The target is a DUF493 family protein from Victivallis, or possibly one domain of it. Our binder is a nanobody of 113 residues, and its site combines helix, strand and loop, with acidic side chains beside nonpolar patches. Every structure and outcome here is computed, and none comes from a binding measurement.

The target sequence: MAKQIDPQKQELRFPVDWEFRVIVETAKAEAARPALAAVLEKYEQPPLLHNGLNSSSGRYQTFKAPATLISREMMEALAADLAAVEGVKFVL

The starting nanobody: DVQLVESGGGLVQPGGSLRLSCAASESFFSRYQMAWYRQGPGEQRELVAVITSKGETDYADSVKGRFTISRDNAKNMVYLLMSNLRPEDTAVYYCNRSPDGPWGQGTQVTVSS

Predicted complex (target, then binder):
């Protein structure tokens, strides 16, 4: 399970708009997209993922998942559920 | 297109109060967290207040204790009661469920002596 180590998240004041960056293996990205959207829906966020930059090798694909976070507990729980989706390497 | 309509803005003196309303044409409000944002002159849009589908709320530090977000899920309405208004609260106010939009026209609040 990917973990957050972004120092800016440690200094966040809530509530805050955040954009999770979810890095997935390209081979699993098609299946991961609806699973990631379902995680967003669980937390009352729009189930809308935007494409981000892919790696130059094409091995990884980035999804962008905006969310409005009301607490650090919500941020951590949502990040953990995103990271648990098969094929996800990192959640930033 | 735009499914959210903000209203209730106007010109008010410092220390005054206004209640903003956000109406949706769809019932998606009742299921989702909703938020108010504002954008002042020359500023970036900022999150002001948020309310969950169950009524849990949180506020930006700059408005805490002065603003109250509420919702009426039966009417698909979200409100922002603004009290003790200050000139720095002058902005166009928007409601939304997503920080990326789409954004409506908003409602102008002007606090001026």

Numbering runs sequentially along each chain, without an antibody scheme. On the target, the site takes in the stretch from R13 to D17, the acidic E41 and E44 with nearby P46 and P47, and H50, P66, T68 and I70. We compare each mutant with the template, meaning the best design so far. Swaps are always in the nanobody.

## Mutant 1: Q33A

We begin in CDR1, where Q33 hydrogen-bonds through its backbone to target E44, and through its side chain to the backbone of target T68. Alanine is expected to reduce affinity, and the mutant cannot be placed reliably on the target. A methyl group cannot make that side-chain bond, so we have probably removed a link across the site.

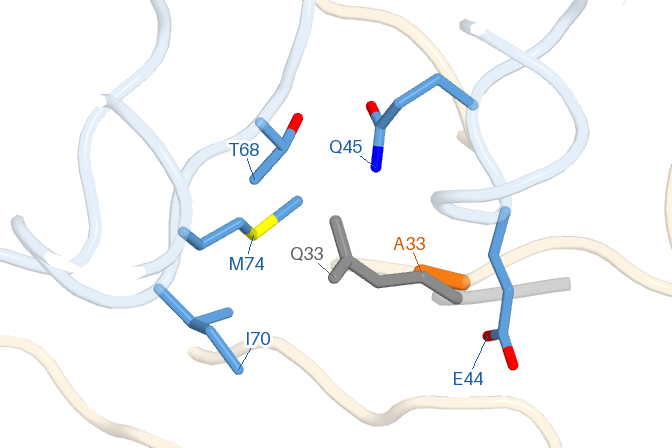
Q33A near target E44 and T68, with the old side chain gray, the new one orange and target residues blue. Dashes in these pictures mark polar contacts in a single prediction; the text counts only contacts that most of the models share.

## Mutant 2: Q33S/E56V

Now Q33, the link between target E44 and T68, becomes serine, while E56 in CDR2, which grazes target I70, becomes valine. Computed binding goes down sharply, with no dependable binding geometry. Serine may be too short to reach T68, though valine could share the blame.

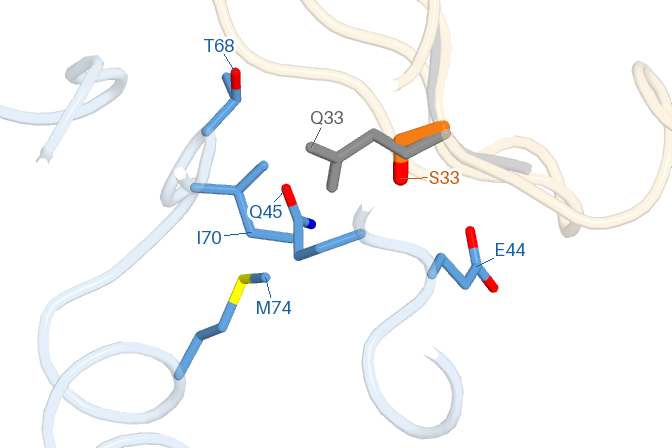
Q33S laid onto the template's pose, near target E44, T68 and I70.

## Mutant 3: S98Y

In CDR3, S98 only brushes target P46. With tyrosine there, the nanobody is expected to be a much weaker binder, and its placement becomes uncertain. Light contact need not mean spare room, and the ring probably does not fit.

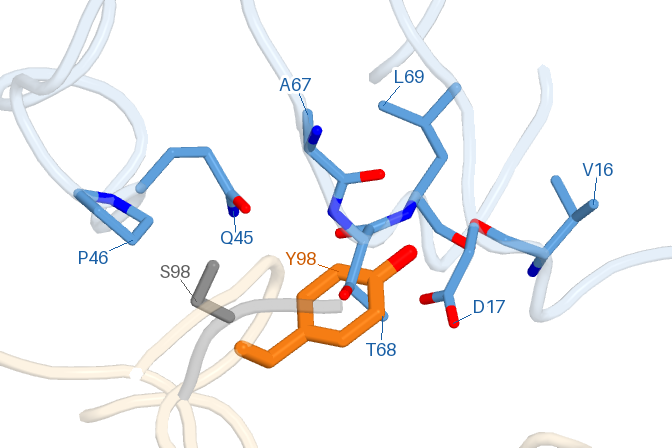
S98Y overlaid on the template's pose, among target D17, P46 and T68.

## Mutant 4: D58W

D58 in CDR2 rests against target P15, and we swap it for tryptophan. This mutant comes out behind in the prediction, without a trustworthy pose. Aromatic rings often stack well on proline, but this one may be too bulky for the space.

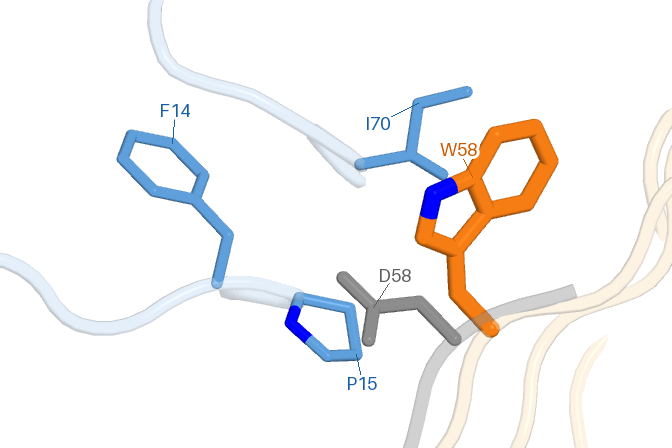
D58W beside target F14, P15 and I70.

## Mutant 5: R31I/R97M

Here two arginines are replaced: R31 in CDR1, which forms a salt bridge with target E41, and R97 in CDR3, which leans on target P46. Computed binding stays about level, so we keep the template.

I31 only skims E41 and E44, while M97 keeps the P46 contact. The nanobody's Y32 gains target Q45 and P47, and Q33 adds a backbone-to-backbone bond with E44. Either these gains offset the lost salt bridge, or that bridge contributes little.

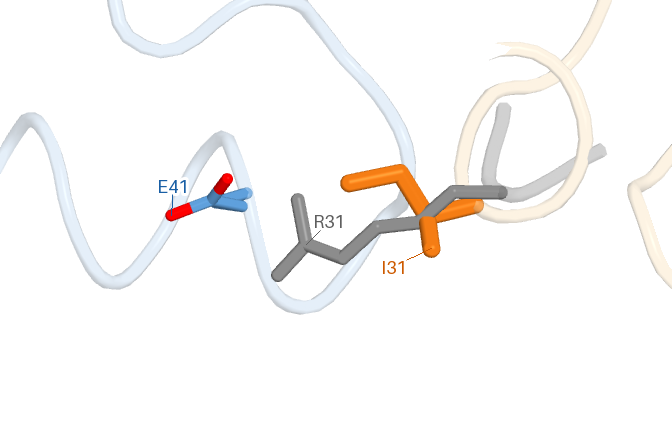
R31I next to target E41.

## Mutant 6: Q33N

Asparagine keeps the amide with which Q33 bonds to the backbone of target T68, but is one carbon shorter. The swap is expected to reduce affinity, and no convincing pose emerges. Apparently the amide also needs glutamine's reach.

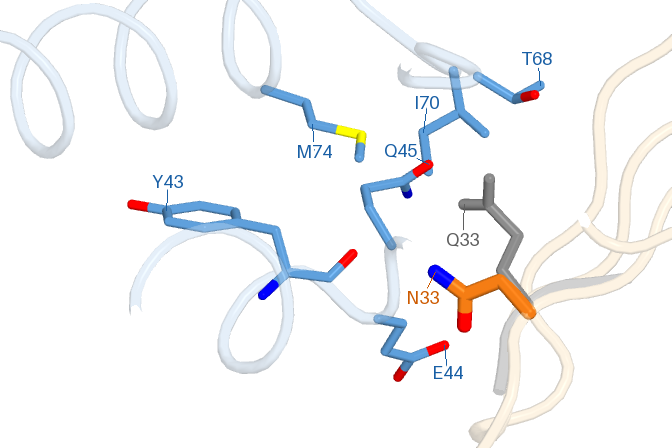
Q33N superimposed on the template's pose, near target E44 and T68.

## Mutant 7: V50M

V50 in CDR2 sits against target P15 and I70. Methionine is also nonpolar, but longer and unbranched. Computed binding goes down, and the complex is no longer modelled with confidence. This patch seems to depend on shape as well as hydrophobicity.

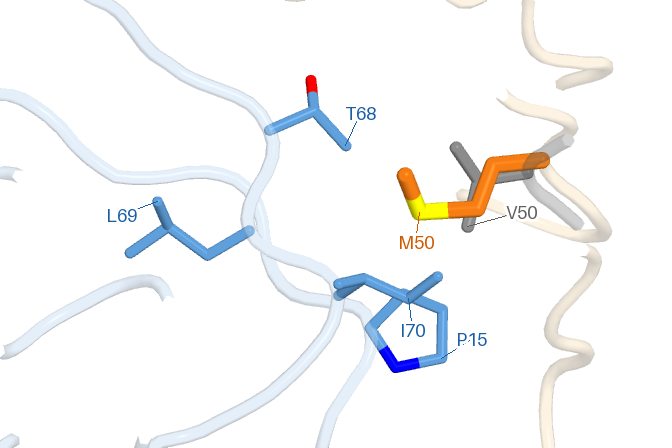
V50M facing target P15, T68 and I70.

## Mutant 8: Y32L/P99K

Y32 in CDR1 hydrogen-bonds to target E41 and lies against E41 and E44, while P99 in CDR3 contacts target D17 and P66. With leucine and lysine in their places, the mutant comes out far behind in the prediction and has no reliable placement. Leucine lacks both the hydroxyl and the flat ring, which is a plausible cause, but we cannot separate the two swaps.

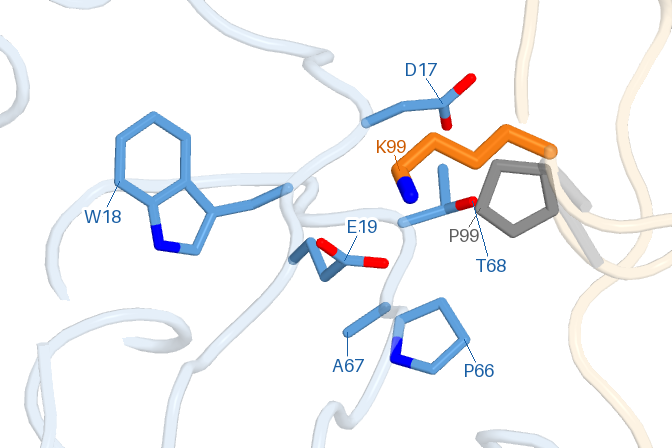
P99K laid onto the template's pose, near target D17, E19 and P66.

## Mutant 9: V50W

We return to V50, against target P15 and I70, this time with tryptophan. We get what is expected to be a much weaker binder, again with an uncertain pose. Methionine carries a predicted cost and the larger tryptophan a greater one, which suggests a tight space.

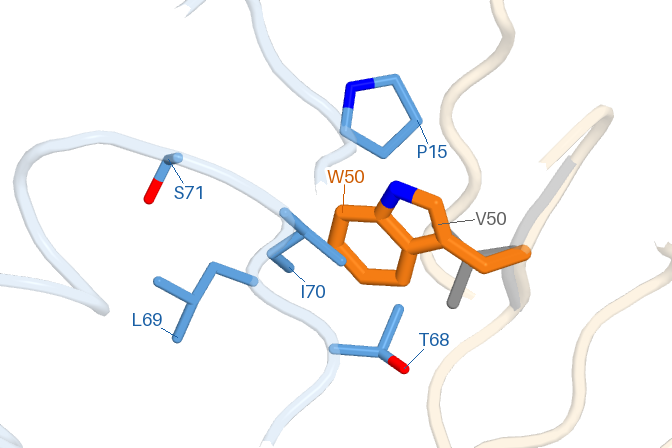
V50W overlaid on the template's pose, beside target P15, T68 and I70.

## Mutant 10: Q33R/D100I

Arginine replaces Q33, the partner of target E44 and T68. Isoleucine replaces D100 in CDR3, which hydrogen-bonds to target H50, touches P66 and sits near the like-charged E19. Together they are expected to reduce affinity, and the pose is unresolved. Any relief of charge repulsion may be outweighed by disturbing the bonds to T68 and H50.

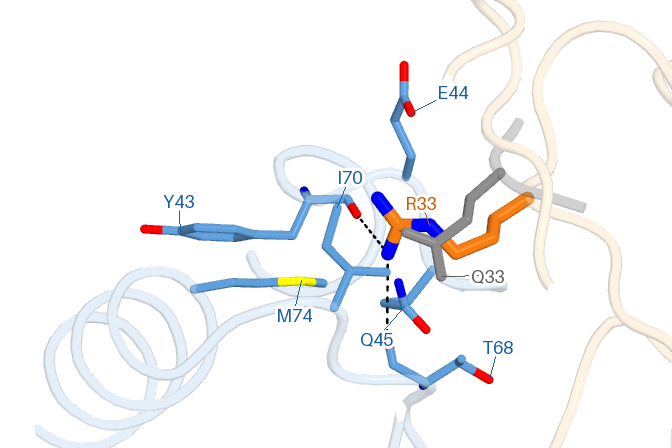
Q33R near target E44, T68 and M74.

## Mutant 11: P99A

This time P99, which contacts target D17 and P66, changes alone, to alanine. Computed binding goes up substantially, and this becomes our template.

A99 keeps only the D17 contact. Elsewhere, Y32 gains target Q45 and P47, and S98 settles against P46, while the R31 salt bridge to E41 and the D100 contact with P66 disappear. Proline restricts the backbone, so removing it may let CDR3 relax and the nanobody seat better.

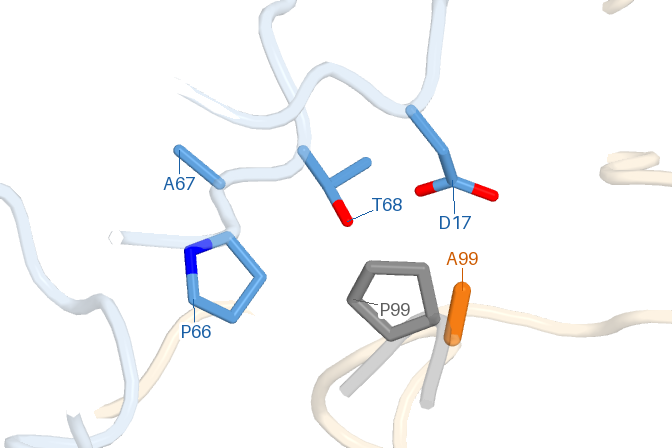
P99A beside target D17 and P66.

## Mutant 12: R31K/A99R

R31 now only grazes target E44, and A99 lies against target D17. Lysine and arginine, respectively, are expected to enhance affinity, so we carry both forward.

K31 remains marginal, but R99 adds a salt bridge with D17, and D100 regains target P66. The new charge pair is the likeliest reason, although it is not tested alone. It also suggests that positive charge at 99 was not the main problem in Y32L/P99K.

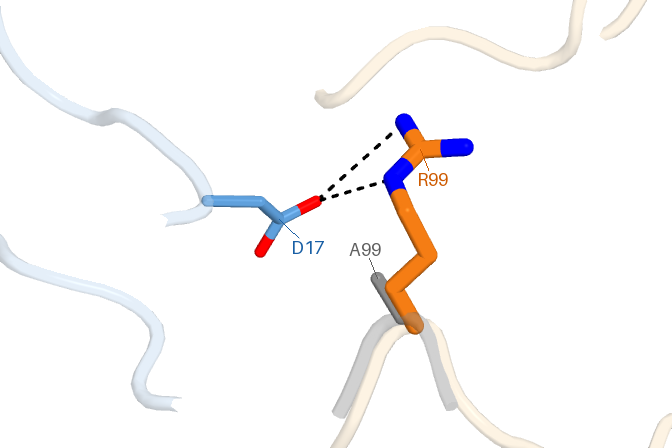
A99R alongside target D17.

## Mutant 13: S53R/S98A

S53 in CDR2 hydrogen-bonds to target E44 through both backbone and side chain, and S98 rests on target P46. With arginine at 53 and alanine at 98, computed binding goes down steeply.

The pose shifts. R53 keeps the backbone bond and lies along E44, losing the side-chain bond, while A98 still meets P46. Either lost hydroxyl could matter, and these contacts alone do not explain so large a drop.

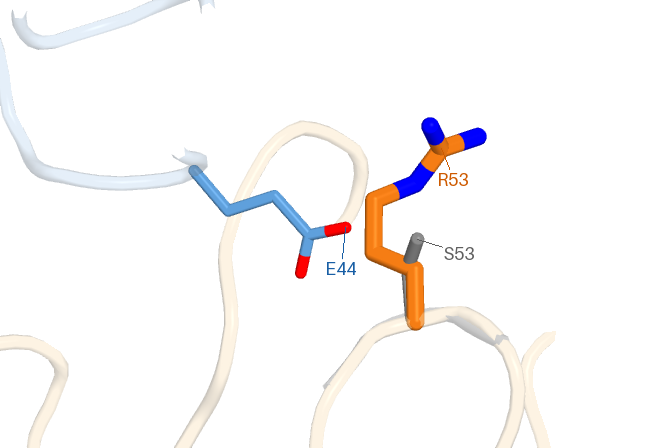
S53R next to target E44.

## Mutant 14: Y32G/V50T

In this template, Y32 bonds to target E41 and covers E44 through P47, while V50 contacts target P15, T68 and I70. Glycine at 32 with threonine at 50 comes out far behind in the prediction, with no credible pose. Glycine removes the whole ring, and threonine brings a hydroxyl into a largely nonpolar patch. Both could hurt.

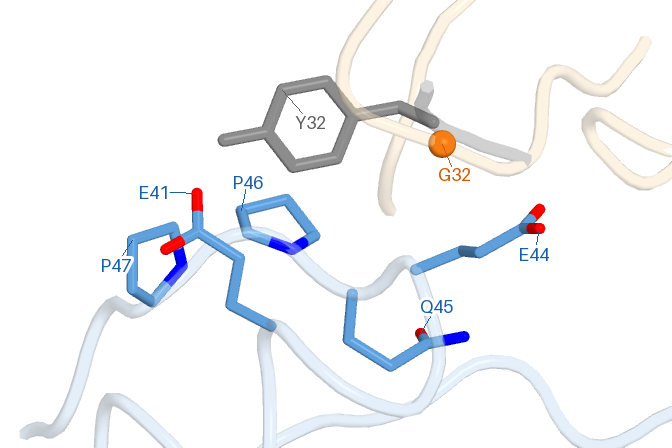
Y32G laid onto the template's pose, facing target E41 and E44 through P47.

## Mutant 15: Y32K

Next Y32 changes alone, putting a lysine where the tyrosine meets target E41 and E44 through P47. The swap is expected to reduce affinity greatly, and the placement is uncertain. Despite the nearby glutamates, positive charge seems no substitute for a broad ring and its hydroxyl. Losing tyrosine could therefore also account for the leucine and glycine mutants.

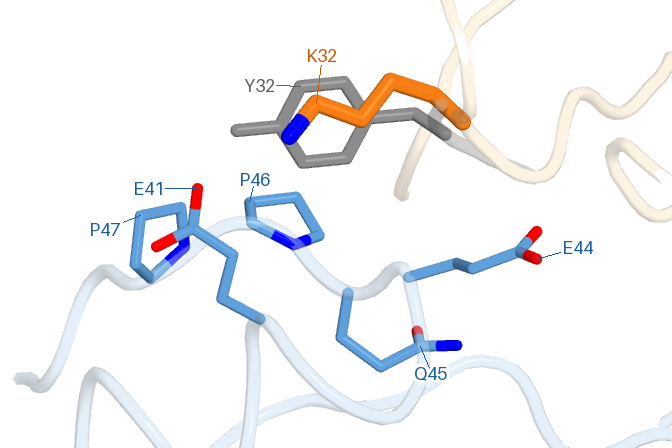
Y32K near target E41, E44 and P47.

## Mutant 16: T52P/R97N

T52 in CDR2 lightly touches target E44 and I70, and R97 leans on target P46. The mutant with proline and asparagine is expected to be a weaker binder.

P52 still grazes E44 and N97 still meets P46, but E56 loses target I70 and D100 loses P66. Proline may distort CDR2, or asparagine may support CDR3 less well than the longer arginine or methionine.

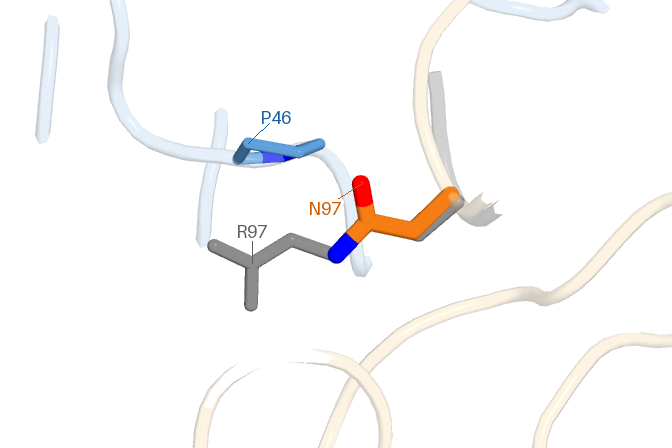
R97N beside target P46.

## Mutant 17: S53R/D58A

Arginine again replaces S53, the hydrogen-bond partner of target E44. Now it is paired with alanine for D58, which lies against target P15 and I70. This pair comes out ahead in the prediction and becomes the template.

R53 keeps its backbone bond and rests along E44, with no salt bridge. A58 retains both contacts, while D100 loses target P66. Alanine may suit this nonpolar patch by removing a charge without tryptophan's bulk, though neither swap is isolated. Since S53R is tolerated here, S98A becomes the likelier culprit in the earlier pair.

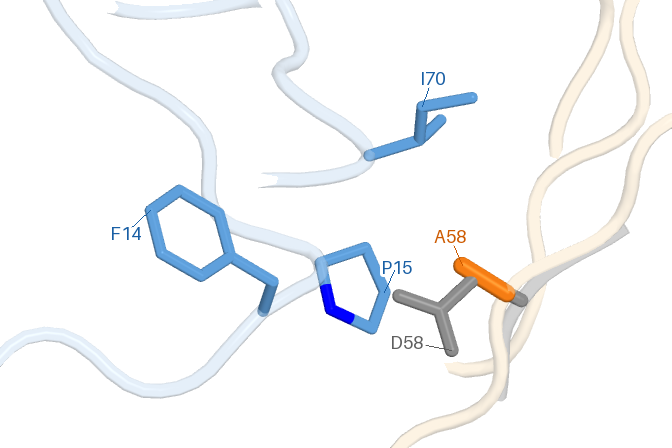
D58A against target F14, P15 and I70.

## Mutant 18: Y59E/D100Y

Y59 in CDR2 skims target F14 and P15, and D100 hydrogen-bonds to target H50. Glutamate at 59 and tyrosine at 100 leave computed binding essentially unchanged, and the template stays.

E59 remains peripheral. Y100 trades the H50 bond for one to target E19 and contacts L48 and P66, while Y32 loses target P47. The gains and losses may simply cancel.

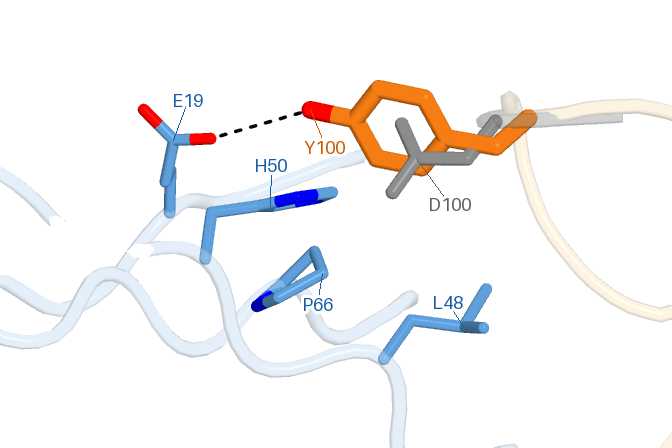
D100Y among target E19, L48, H50 and P66.

## What the target favors

The best design is mutant 17, which carries R31K/S53R/D58A/P99R relative to the start. It is expected to be a much stronger binder than the starting nanobody, and its interface is modelled with confidence.

Its sequence: DVQLVESGGGLVQPGGSLRLSCAASESFFSKYQMAWYRQGPGEQRELVAVITRKGETAYADSVKGRFTISRDNAKNMVYLLMSNLRPEDTAVYYCNRSRDGPWGQGTQVTVSS

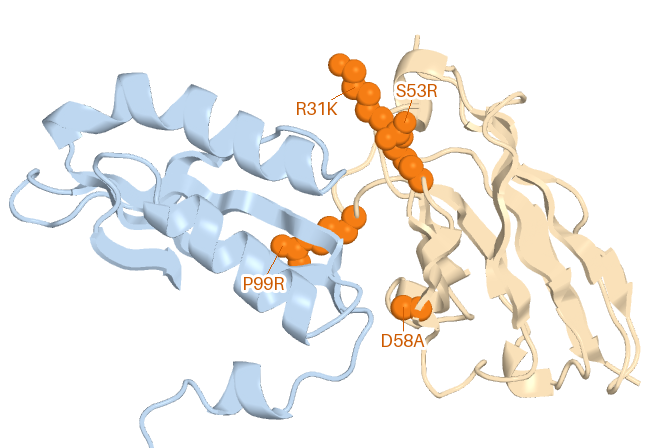
The final complex, with the target pale blue, the nanobody pale orange and side chains that differ from the start as orange spheres.

The predictions favor two anchors in CDR1: tyrosine at 32, bonding to target E41 and covering E44 through P47, and glutamine at 33, linking target E44 to the backbone of T68. Against target P15 and I70, they favor compact nonpolar side chains, with valine at 50 and probably alanine at 58.

In CDR3, they favor serine at 98 and replacing the proline at 99. Arginine there suits target D17, although the final model shows contact without the salt bridge seen earlier. Positions 31, 53, 97 and 100 appear more tolerant, on the evidence of paired swaps.

The nanobody's framework contributes too, though it is never varied: Y37 bonds to target D17, L47 lies against P15, V16 and T68, and D61 pairs with R13.

The predictions argue against bulk at 50, 58 and 98, against shortening Q33, and against giving up Y32, even for a charge that seems to complement this acidic site.